# Substitutions in a minibinder against an OB-fold domain

The starting design is a helical minibinder of 70 residues, set against an OB-fold nucleic acid binding domain-containing protein from Alphaproteobacteria. Its first helix lies across the target's strands, and its third helix meets the adjoining loops. Nothing here has been assayed: all structures and effects on binding are model predictions.

Target sequence: MVTTPPTNAHEYTVSQLSRAVKSTVEDEFGHVRVRGEVGRLSRPASGHLYFDLKDDKSVLAAVAWKGVAARWRFQPEQGLEVIATGRLTTFAGQSRYQIIVEQVEPAGAGALMALLEERRRKLAAEGLFEAAHKQKLPFLPRVICFPCKKIIA

Starting design: GSLSPEENARLIRMVMMAAEYFLSEAADDPEVTARFRQEVADLERAGMTGEQLDAALDRFQDEYERRRAA

Predicted starting complex, target first:
């Protein structure tokens, strides 16, 4: 086997280069706000949310974990313009990058109307819960009934 | 199932990207990450759907979080 002389360029393995790119992306774009339109969106049974953010030239893959997405006051839907806040990371297996979304805000009139309607539904649900709670006061002592034996504080 | 082959392929790709991110975050637990990688390999052999892969990722995350809390 004949070895060639090293070049002036630094030599990486594929994995070393992929890790270096990942570190660079995460360092430079570890907290970003990205404005775009919600494209194709998937909501599998887990509750994780997978969607595209796009503009007229570009598409960015986005994911939100179930615990994060469940807390949002405004749920993204295809066609809405939004601002997503999160961090970029890379996927070395396919040489791709994506945003791990932590927050979503409305950025257009349609999205703002969706936010206002969601707040209205939440307030109505809270009123229904409070009414049901008052009507079931005798039930509460049974629910609180313990636990003297099984519950570890 | 209910997804076209193209829709299913897209979901698999999206979930794989998310899974590789979480695997890097969970690297401090090689036992759980090895189990998850084996489950993915088994799913690939059986002809997986994106929903099956997503369910596997969800179980892996829950297991990882439970082990960290213990």
């Amino acid at each position: 086997m004949v070895t060639t002389p090293p070049t002036n360029a630094h030599e990486y393995t594929v994995s070393q280069l992929s890790r270096a790119v990942k570190s660079t992306v995460e360092d430079e774009f570890g907290h970003v706000r990205v404005r775009g339109e919600v494209g194709r969106l998937s909501r599998p049974a887990s509750g994780h949310l997978y969607f595209d953010l796009k503009d007229d030239k570009s598409v960015l893959a986005a994911v939100a974990w179930k615990g994060v997405a469940a807390r949002w006051r405004f749920q993204p839907e295809q066609g809405l313009e939004v601002i997503a806040t999160g961090r970029l990371t890379t996927f070395a297996g396919q040489s791709r990058y994506q945003i791990i979304v932590e927050q979503v805000e409305p950025a257009g009139a349609g999205a703002l109307m969706a936010l206002l309607e969601e707040r209205r539904r939440k307030l109505a649900a809270e009123g229904l819960f409070e009414a049901a709670h008052k009507q079931k006061l005798p039930f509460l002592p049974r629910v609180i009934c313990f636990p003297c034996k099984k519950i570890i504080a | 199932g209910s997804l076209s082959p193209e829709e299913n392929a897209r979901l698999i790709r999206m979930v794989m990207m998310a899974a590789e991110y979480f695997l890097s975050e969970a690297a401090d637990d090689p036992e759980v990450t090895a189990r998850f990688r084996q489950e993915v390999a088994d799913l690939e052999r059986a002809g997986m759907t994106g929903e099956q892969l997503d369910a596997a990722l969800d179980r892996f995350q829950d297991e990882y979080e439970r082990r960290r809390a213990a």

Each variant is made from, and compared with, the best design so far, called the incumbent.

## Helix 1 and the target's strands

The first variant changes phenylalanine 22 to glutamate and aspartate 62 to glutamate. The phenylalanine grazes the target's Trp65, and the aspartate forms a salt bridge with its Lys66. As a result of the pair, much predicted affinity is lost. The model cannot place this variant reliably. A charge in place of Phe22 may unsettle the binder's own packing, but the two effects cannot be separated.

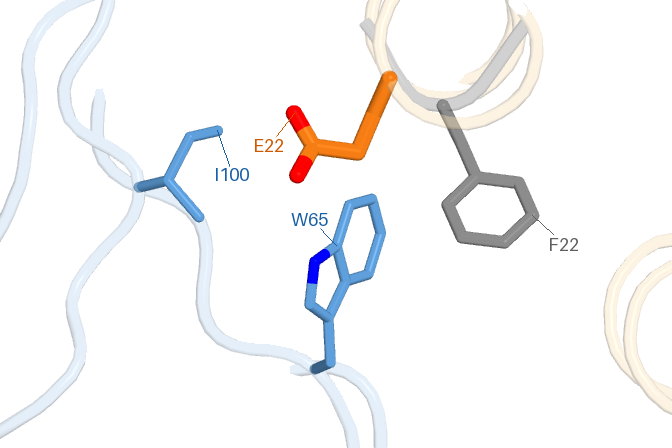
Phenylalanine 22 to glutamate, overlaid on the earlier design's pose near target Trp65 and Ile100, with the old side chain gray, the new one orange and target residues blue. Throughout, dashed lines are the polar contacts of just the one model drawn; the description keeps to bonds found in a majority of the models.

Next comes arginine 10 to tryptophan. The arginine forms a salt bridge with target Asp52 and hydrogen bonds to Ser42 and the Arg40 backbone, while lying near Arg40's positive charge. We'd expect this variant to bind more strongly than the incumbent, and it takes over. The indole covers target Arg40, Leu41, Ser42, Tyr50, Phe51 and Asp52, and hydrogen bonds to Asp52. Broader packing without repulsion probably outweighs the lost polar contacts, which include one between binder Asp58 and target His48.

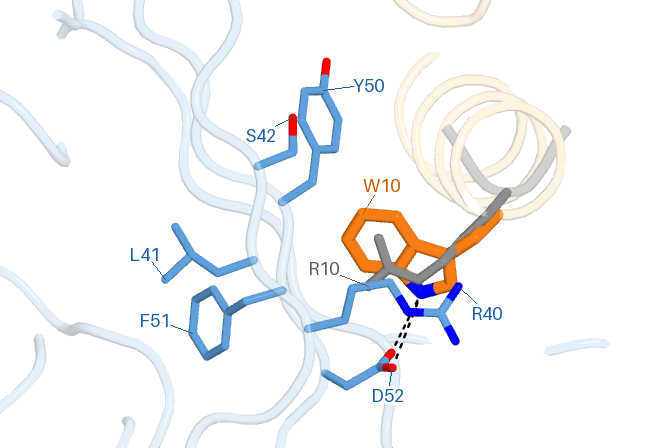
Arginine 10 to tryptophan, with target Arg40, Ser42, Tyr50 and Asp52.

Leucine 11 to lysine is paired with methionine 14 to phenylalanine. Both original residues rest against target Tyr50, and the methionine also meets Phe51 and Ala61. The pair severely compromises predicted affinity and is dropped. Lys11 only brushes target Ser42, while Phe14 keeps the methionine's partners and adds Asp52. Lost cover on Tyr50 or crowding by a rigid ring could be responsible.

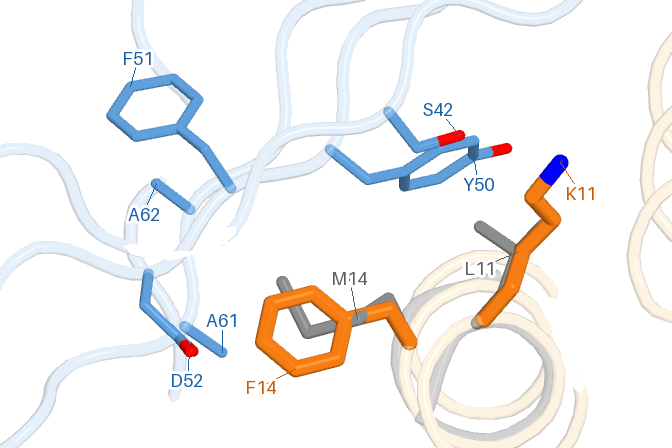
Leucine 11 to lysine and methionine 14 to phenylalanine, with target Ser42, Tyr50, Phe51, Asp52 and Ala61.

Alanine 18 to isoleucine enlarges a residue that sits against target Val63 and Trp65. With isoleucine in place, modelled binding falls, so alanine stays. The new side chain also reaches target Tyr50, but the backbone hydrogen bond between binder Met17 and target Gln98 disappears. A branched residue may keep the helix from settling onto the strands.

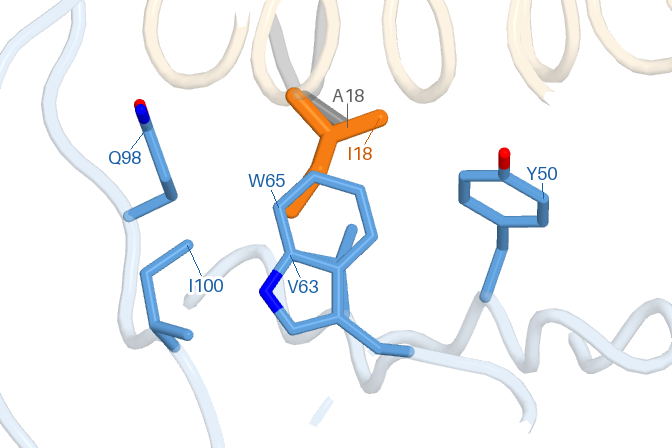
Alanine 18 to isoleucine, with target Tyr50, Val63, Trp65 and Gln98.

## Helix 3 and the target's loops

Aspartate 58 to lysine and aspartate 62 to glutamine remove two acids that form salt bridges with target Lys66; Asp58 also touches Ser46. Relative to the incumbent, the pair is predicted to disfavor complex formation, and it is set aside. Lys58 and binder Asp54 gain hydrogen bonds to the target's Ser46 backbone, but Gln62 has no lasting partner. Lys58 also brings a positive charge near target Lys66, plausibly turning attraction into repulsion.

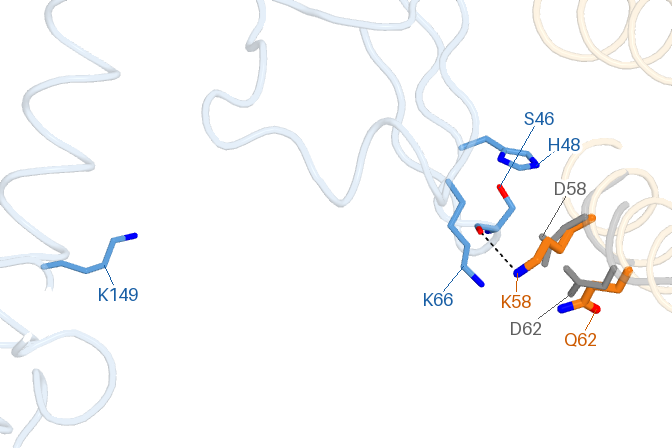
Aspartate 58 to lysine and aspartate 62 to glutamine, with target Ser46, His48 and Lys66.

Glutamine 61 to leucine replaces a residue that hydrogen bonds to target His48 and leans on Trp65. In the model, this variant behaves as a binder equivalent to the incumbent, which stays. Leucine keeps the Trp65 contact, and binder Asp58 now bonds to His48, perhaps compensating.

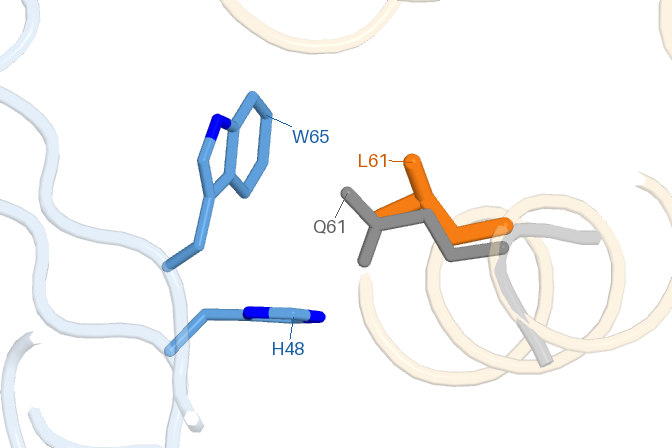
Glutamine 61 to leucine, with target His48 and Trp65.

## The two ends of helix 1 and their surroundings

Tyrosine 21 to glutamate comes with glutamate 51 to tyrosine. Tyr21 contacts target Trp65, Thr89 and Ile100 and hydrogen bonds to Arg87, whereas Glu51, in helix 3, has no regular partner. As a result of the pair, predicted affinity is gained, and both are carried forward. Glu21 still touches target Trp65 and Ile100, forms a salt bridge with Arg87 and hydrogen bonds to Thr89, despite nearby Glu26. Binder Glu25 also pairs with Arg87, and Tyr51 rests on target Pro44. Better charge pairing, the new ring contact or both may explain the gain.

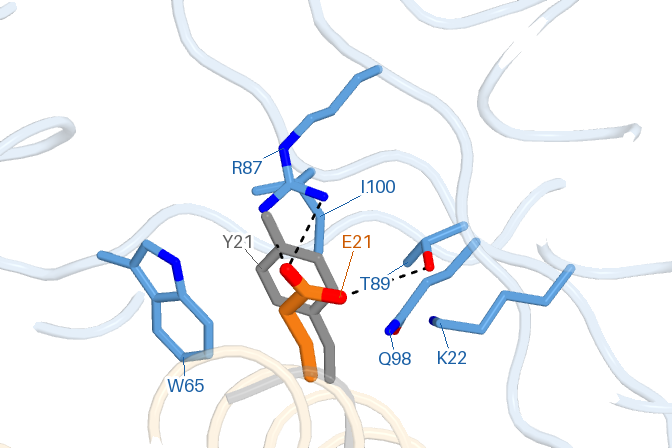
Tyrosine 21 to glutamate, with target Trp65, Arg87, Thr89 and Ile100.

Glutamate 6 to lysine reverses a charge paired with target Arg40. We'd expect binding on par with the incumbent's, and the substitution is not kept. Lysine finds no stable partner, suggesting that this peripheral salt bridge contributes little.

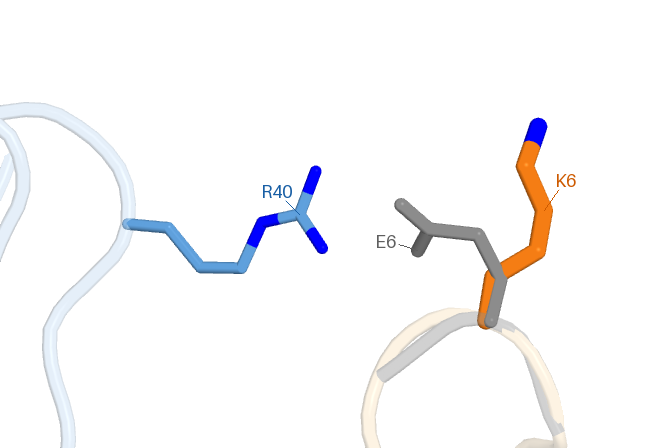
Glutamate 6 to lysine, with target Arg40.

Leucine 11 to alanine shortens a side chain lying against target Tyr50. The substitution compromises predicted affinity, so leucine stays. Alanine no longer holds contact with the target. Like the earlier lysine, it leaves Tyr50, which suggests that hydrophobic reach matters here.

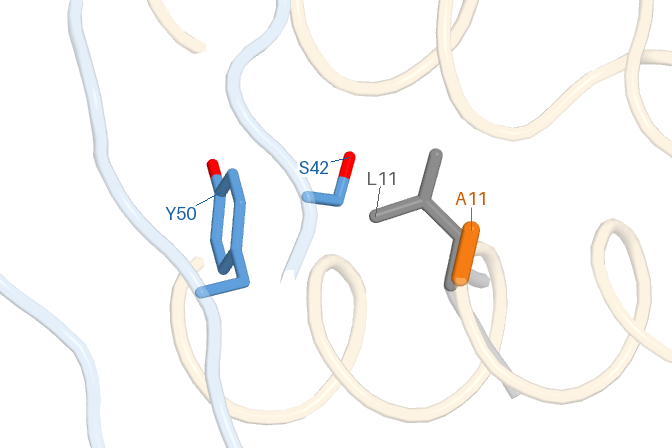
Leucine 11 to alanine, with target Ser42 and Tyr50.

Glutamate 20 to phenylalanine joins glutamate 21 to phenylalanine. Glu20 touches target Phe91, and Glu21 bonds to Arg87 and Thr89. With both rings in place, computed binding falls, and the glutamates remain. Phe20 still meets target Phe91, and Phe21 contacts Trp65, Arg87, Thr89 and Ile100 without polar bonds. Binder Met17 also loses its backbone bond to target Gln98. Nonpolar packing seems a poor exchange for these bonds, though neither substitution is isolated.

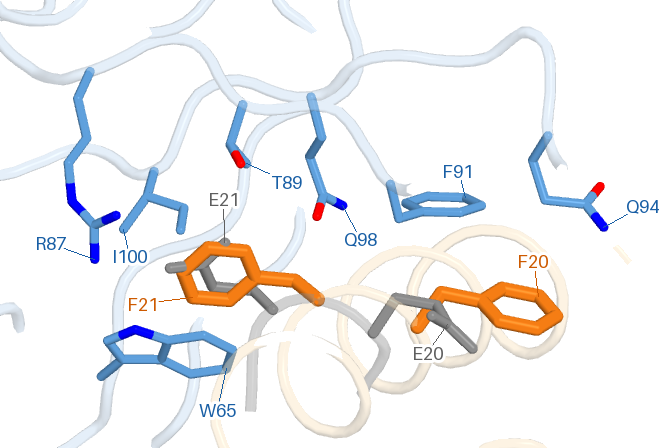
Glutamate 20 and glutamate 21 each to phenylalanine, with target Trp65, Arg87, Thr89, Phe91 and Ile100.

## Around the target's Lys66, Asp52 and Arg96

Aspartate 62 to tyrosine replaces one salt-bridge partner of target Lys66. Relative to the incumbent, it is predicted to leave complex formation unaffected, and it is not adopted. The tyrosine makes no persistent contact. Binder Asp58 may be enough to satisfy Lys66.

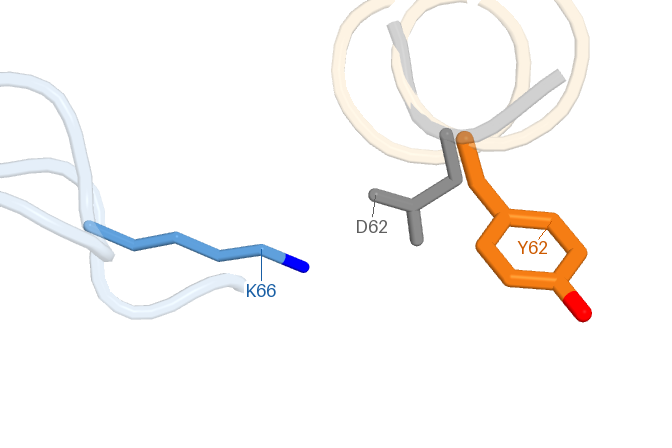
Aspartate 62 to tyrosine, with target Lys66.

Tryptophan 10 to glutamate removes the ring spanning the target strands around Ser42 and Asp52. The modelled variant behaves as a severely compromised binder and is discarded. Glutamate forms a salt bridge with target Arg96, but gives up the broad packing and sits near the equally negative Asp52. Both changes probably hurt.

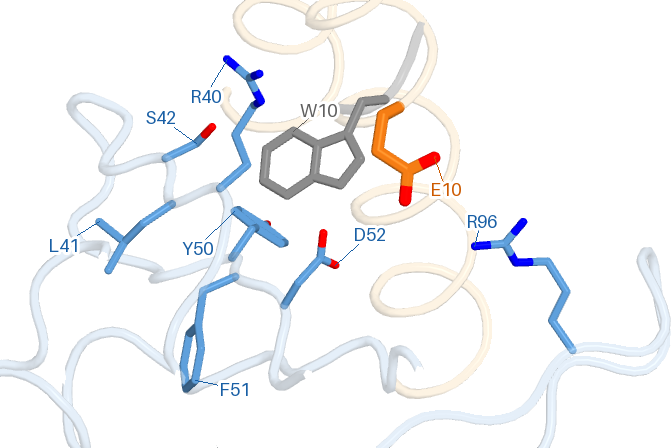
Tryptophan 10 to glutamate, with target Arg40, Tyr50, Asp52 and Arg96.

Tryptophan 10 to tyrosine is combined with valine 15 to tyrosine, at a position touching target Tyr50. As a result of the pair, a great deal of predicted affinity is lost, and the incumbent stands. Tyr10 hydrogen bonds to target Asp52 and the Arg40 backbone but covers less than tryptophan, while Tyr15 only skims Tyr50. Binder Met17, Ala18 and Glu21 lose links to target Gln98, Val63 and Thr89, respectively. Either substitution could have shifted the helix.

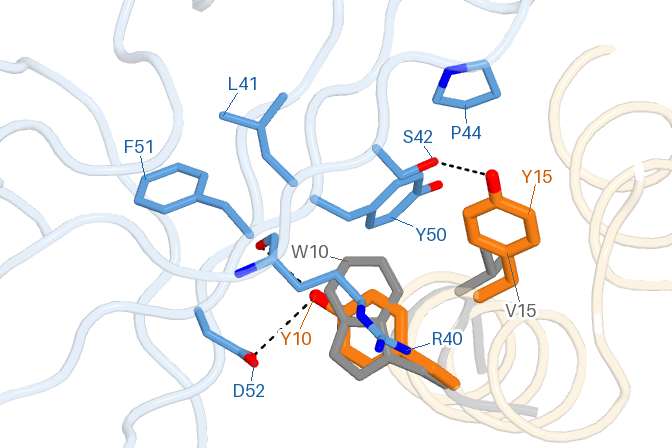
Tryptophan 10 and valine 15 each to tyrosine, with target Arg40, Ser42, Tyr50 and Asp52.

Aspartate 62 to glutamine, now alone, removes the charge facing target Lys66. We'd expect binding to match the incumbent's, so aspartate is retained. Glutamine makes only glancing contact with Lys66. This points to Lys58 as the likelier cause of the earlier loss when the two were combined, although the incumbent has since changed.

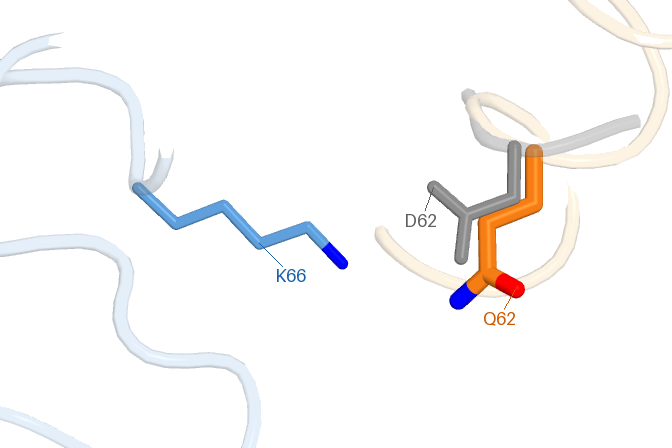
Aspartate 62 to glutamine, with target Lys66.

Valine 15 to isoleucine accompanies aspartate 58 to threonine. The valine touches target Tyr50, and the aspartate pairs with Lys66. Together they compromise predicted affinity and are dropped. Ile15 keeps the Tyr50 contact; Thr58 touches target Ser46 and Lys66 and hydrogen bonds to His48, but cannot form a salt bridge. The missing acid would fit the Lys58 result, although isoleucine may contribute.

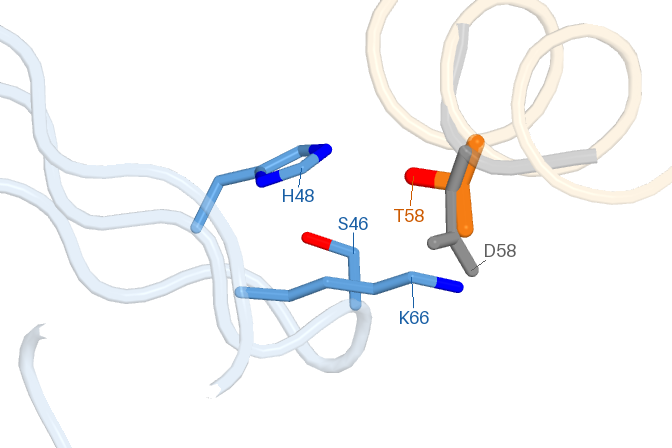
Aspartate 58 to threonine, with target Ser46, His48 and Lys66.

Arginine 13 to lysine comes with glutamate 25 to asparagine. Arg13 lies near the positive Arg40 and Arg96 of the target, and Glu25 pairs with its Arg87. With these in place, predicted binding stays level, and neither is kept. Lys13 touches Arg96, still with the same charge, and Asn25 loses contact. Binder Glu21 may suffice for Arg87, or the two effects may cancel.

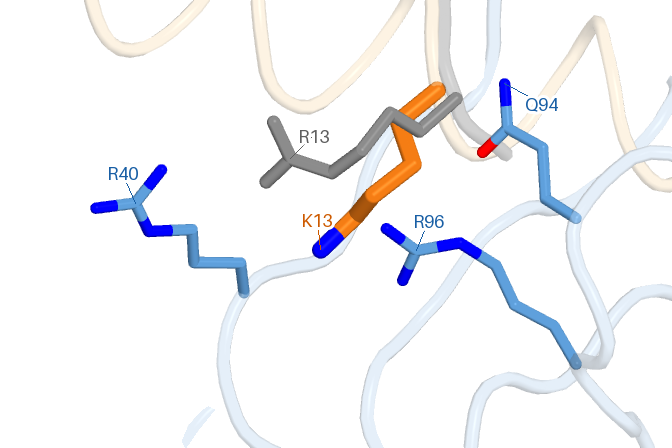
Arginine 13 to lysine, with target Arg40, Gln94 and Arg96.

## Around the target's Tyr50

Aspartate 54 to leucine alters a residue that touches target Pro44 and Tyr50 and hydrogen bonds to Ser46 and Tyr50. Relative to the incumbent, it is predicted to strongly disfavor complex formation, so aspartate stays. Leucine preserves the packing but neither hydrogen bond. Binder Glu20 gains bonds to the target backbone at Ala92 and Gly93, while links to target Gln98, Val63 and Thr89 vanish. Asp54 therefore seems to help position the whole binder.

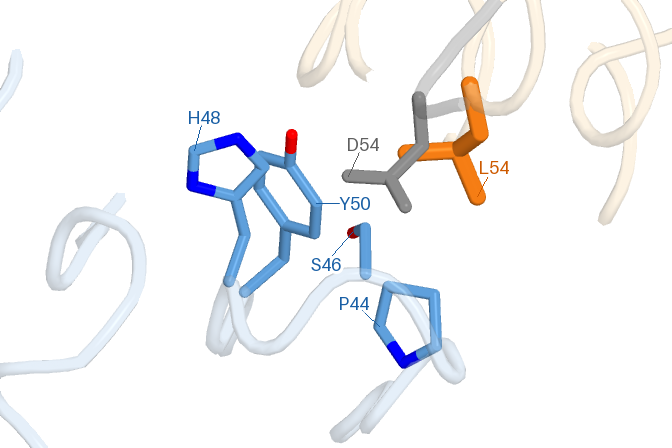
Aspartate 54 to leucine, with target Pro44, Ser46, His48 and Tyr50.

Leucine 11 to phenylalanine is paired with methionine 16 to leucine; the original residues touch target Tyr50 and Phe91, respectively. The modelled variant behaves as the incumbent's equal and does not replace it. Phe11 reaches target Ser42, Pro44 and Tyr50, and Leu16 keeps the Phe91 contact. Binder Trp10 loses touch with Tyr50, so the rings may simply be trading surface.

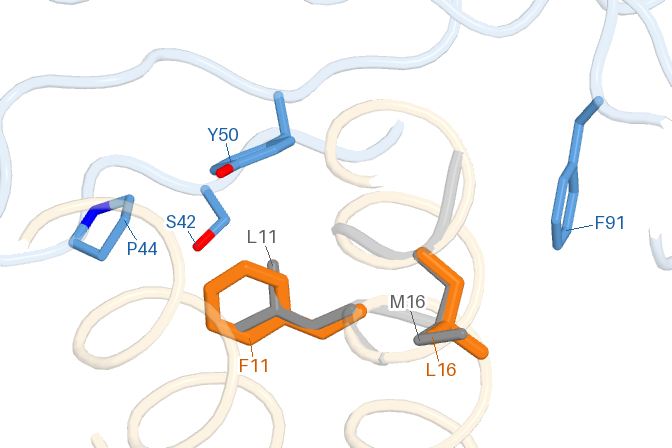
Leucine 11 to phenylalanine and methionine 16 to leucine, with target Ser42, Pro44, Tyr50 and Phe91.

Alanine 18 to valine adds two methyl groups beside target Val63 and Trp65. As a result, predicted affinity drops sharply, and alanine remains. Like isoleucine, valine adds contact with target Tyr50 but costs binder Met17 its bond to Gln98; binder Glu21 also loses its bond to Thr89. Both residues branch near the backbone, which probably obstructs close approach. The contacts do not fully explain why the smaller one costs more.

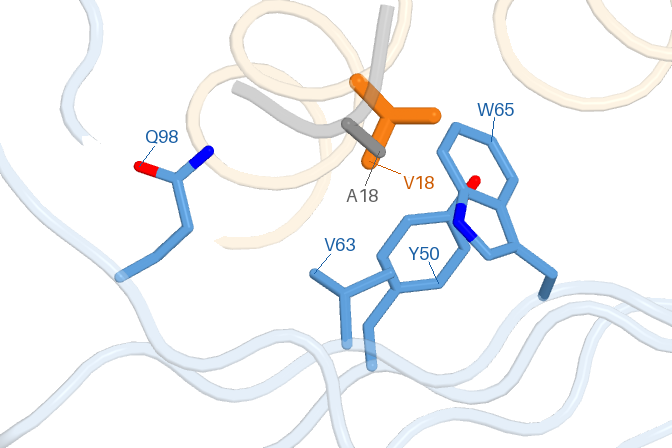
Alanine 18 to valine, with target Tyr50, Val63, Trp65 and Gln98.

## What the target wants from a binder

The best design carries arginine 10 to tryptophan, tyrosine 21 to glutamate and glutamate 51 to tyrosine. It is predicted to bind far better than the starting design, with a confidently modelled interface.

Final design: GSLSPEENAWLIRMVMMAAEEFLSEAADDPEVTARFRQEVADLERAGMTGYQLDAALDRFQDEYERRRAA

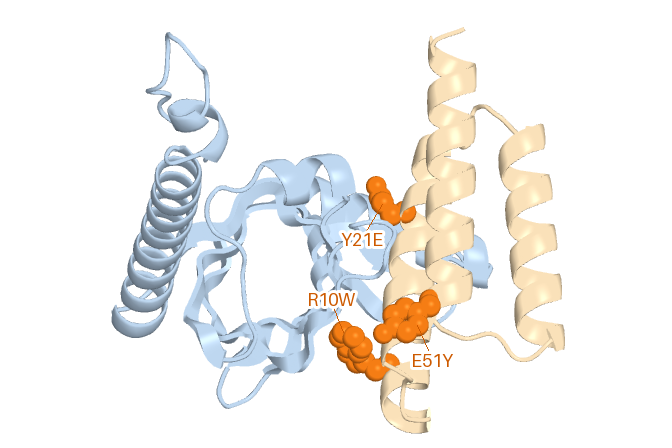
The final complex, with the target pale blue, the binder pale orange and side chains that differ from the start as orange spheres.

On the binder's first helix, the predictions favor tryptophan at position 10, spread over the target's strands and hydrogen bonded to its Asp52. They favor a sizeable hydrophobic residue at 11 against target Tyr50, and a small alanine at 18. Met14 and Val15 are best left in place, though each was changed only alongside another residue. Many weakened variants lose the backbone bond from binder Met17 to target Gln98, making it a useful sign of a well-seated helix.

Among polar contacts, the predictions favor Asp54 for target Ser46 and Tyr50, and probably an acid at 58 for target Lys66. Glu21 facing target Arg87 and Tyr51 on target Pro44 are supported as a pair. Binder positions 6, 61 and 62 tolerate the single substitutions tried, and 13, 16 and 25 appear permissive in combinations.

The predictions argue against an acid at binder position 10, branched side chains at 18 and leucine at 54. Less certainly, they discourage a positive charge at 11 or 58 and an acid at 22. Extra nonpolar contact does not appear to pay when it displaces the hydrogen bonds that position the binder.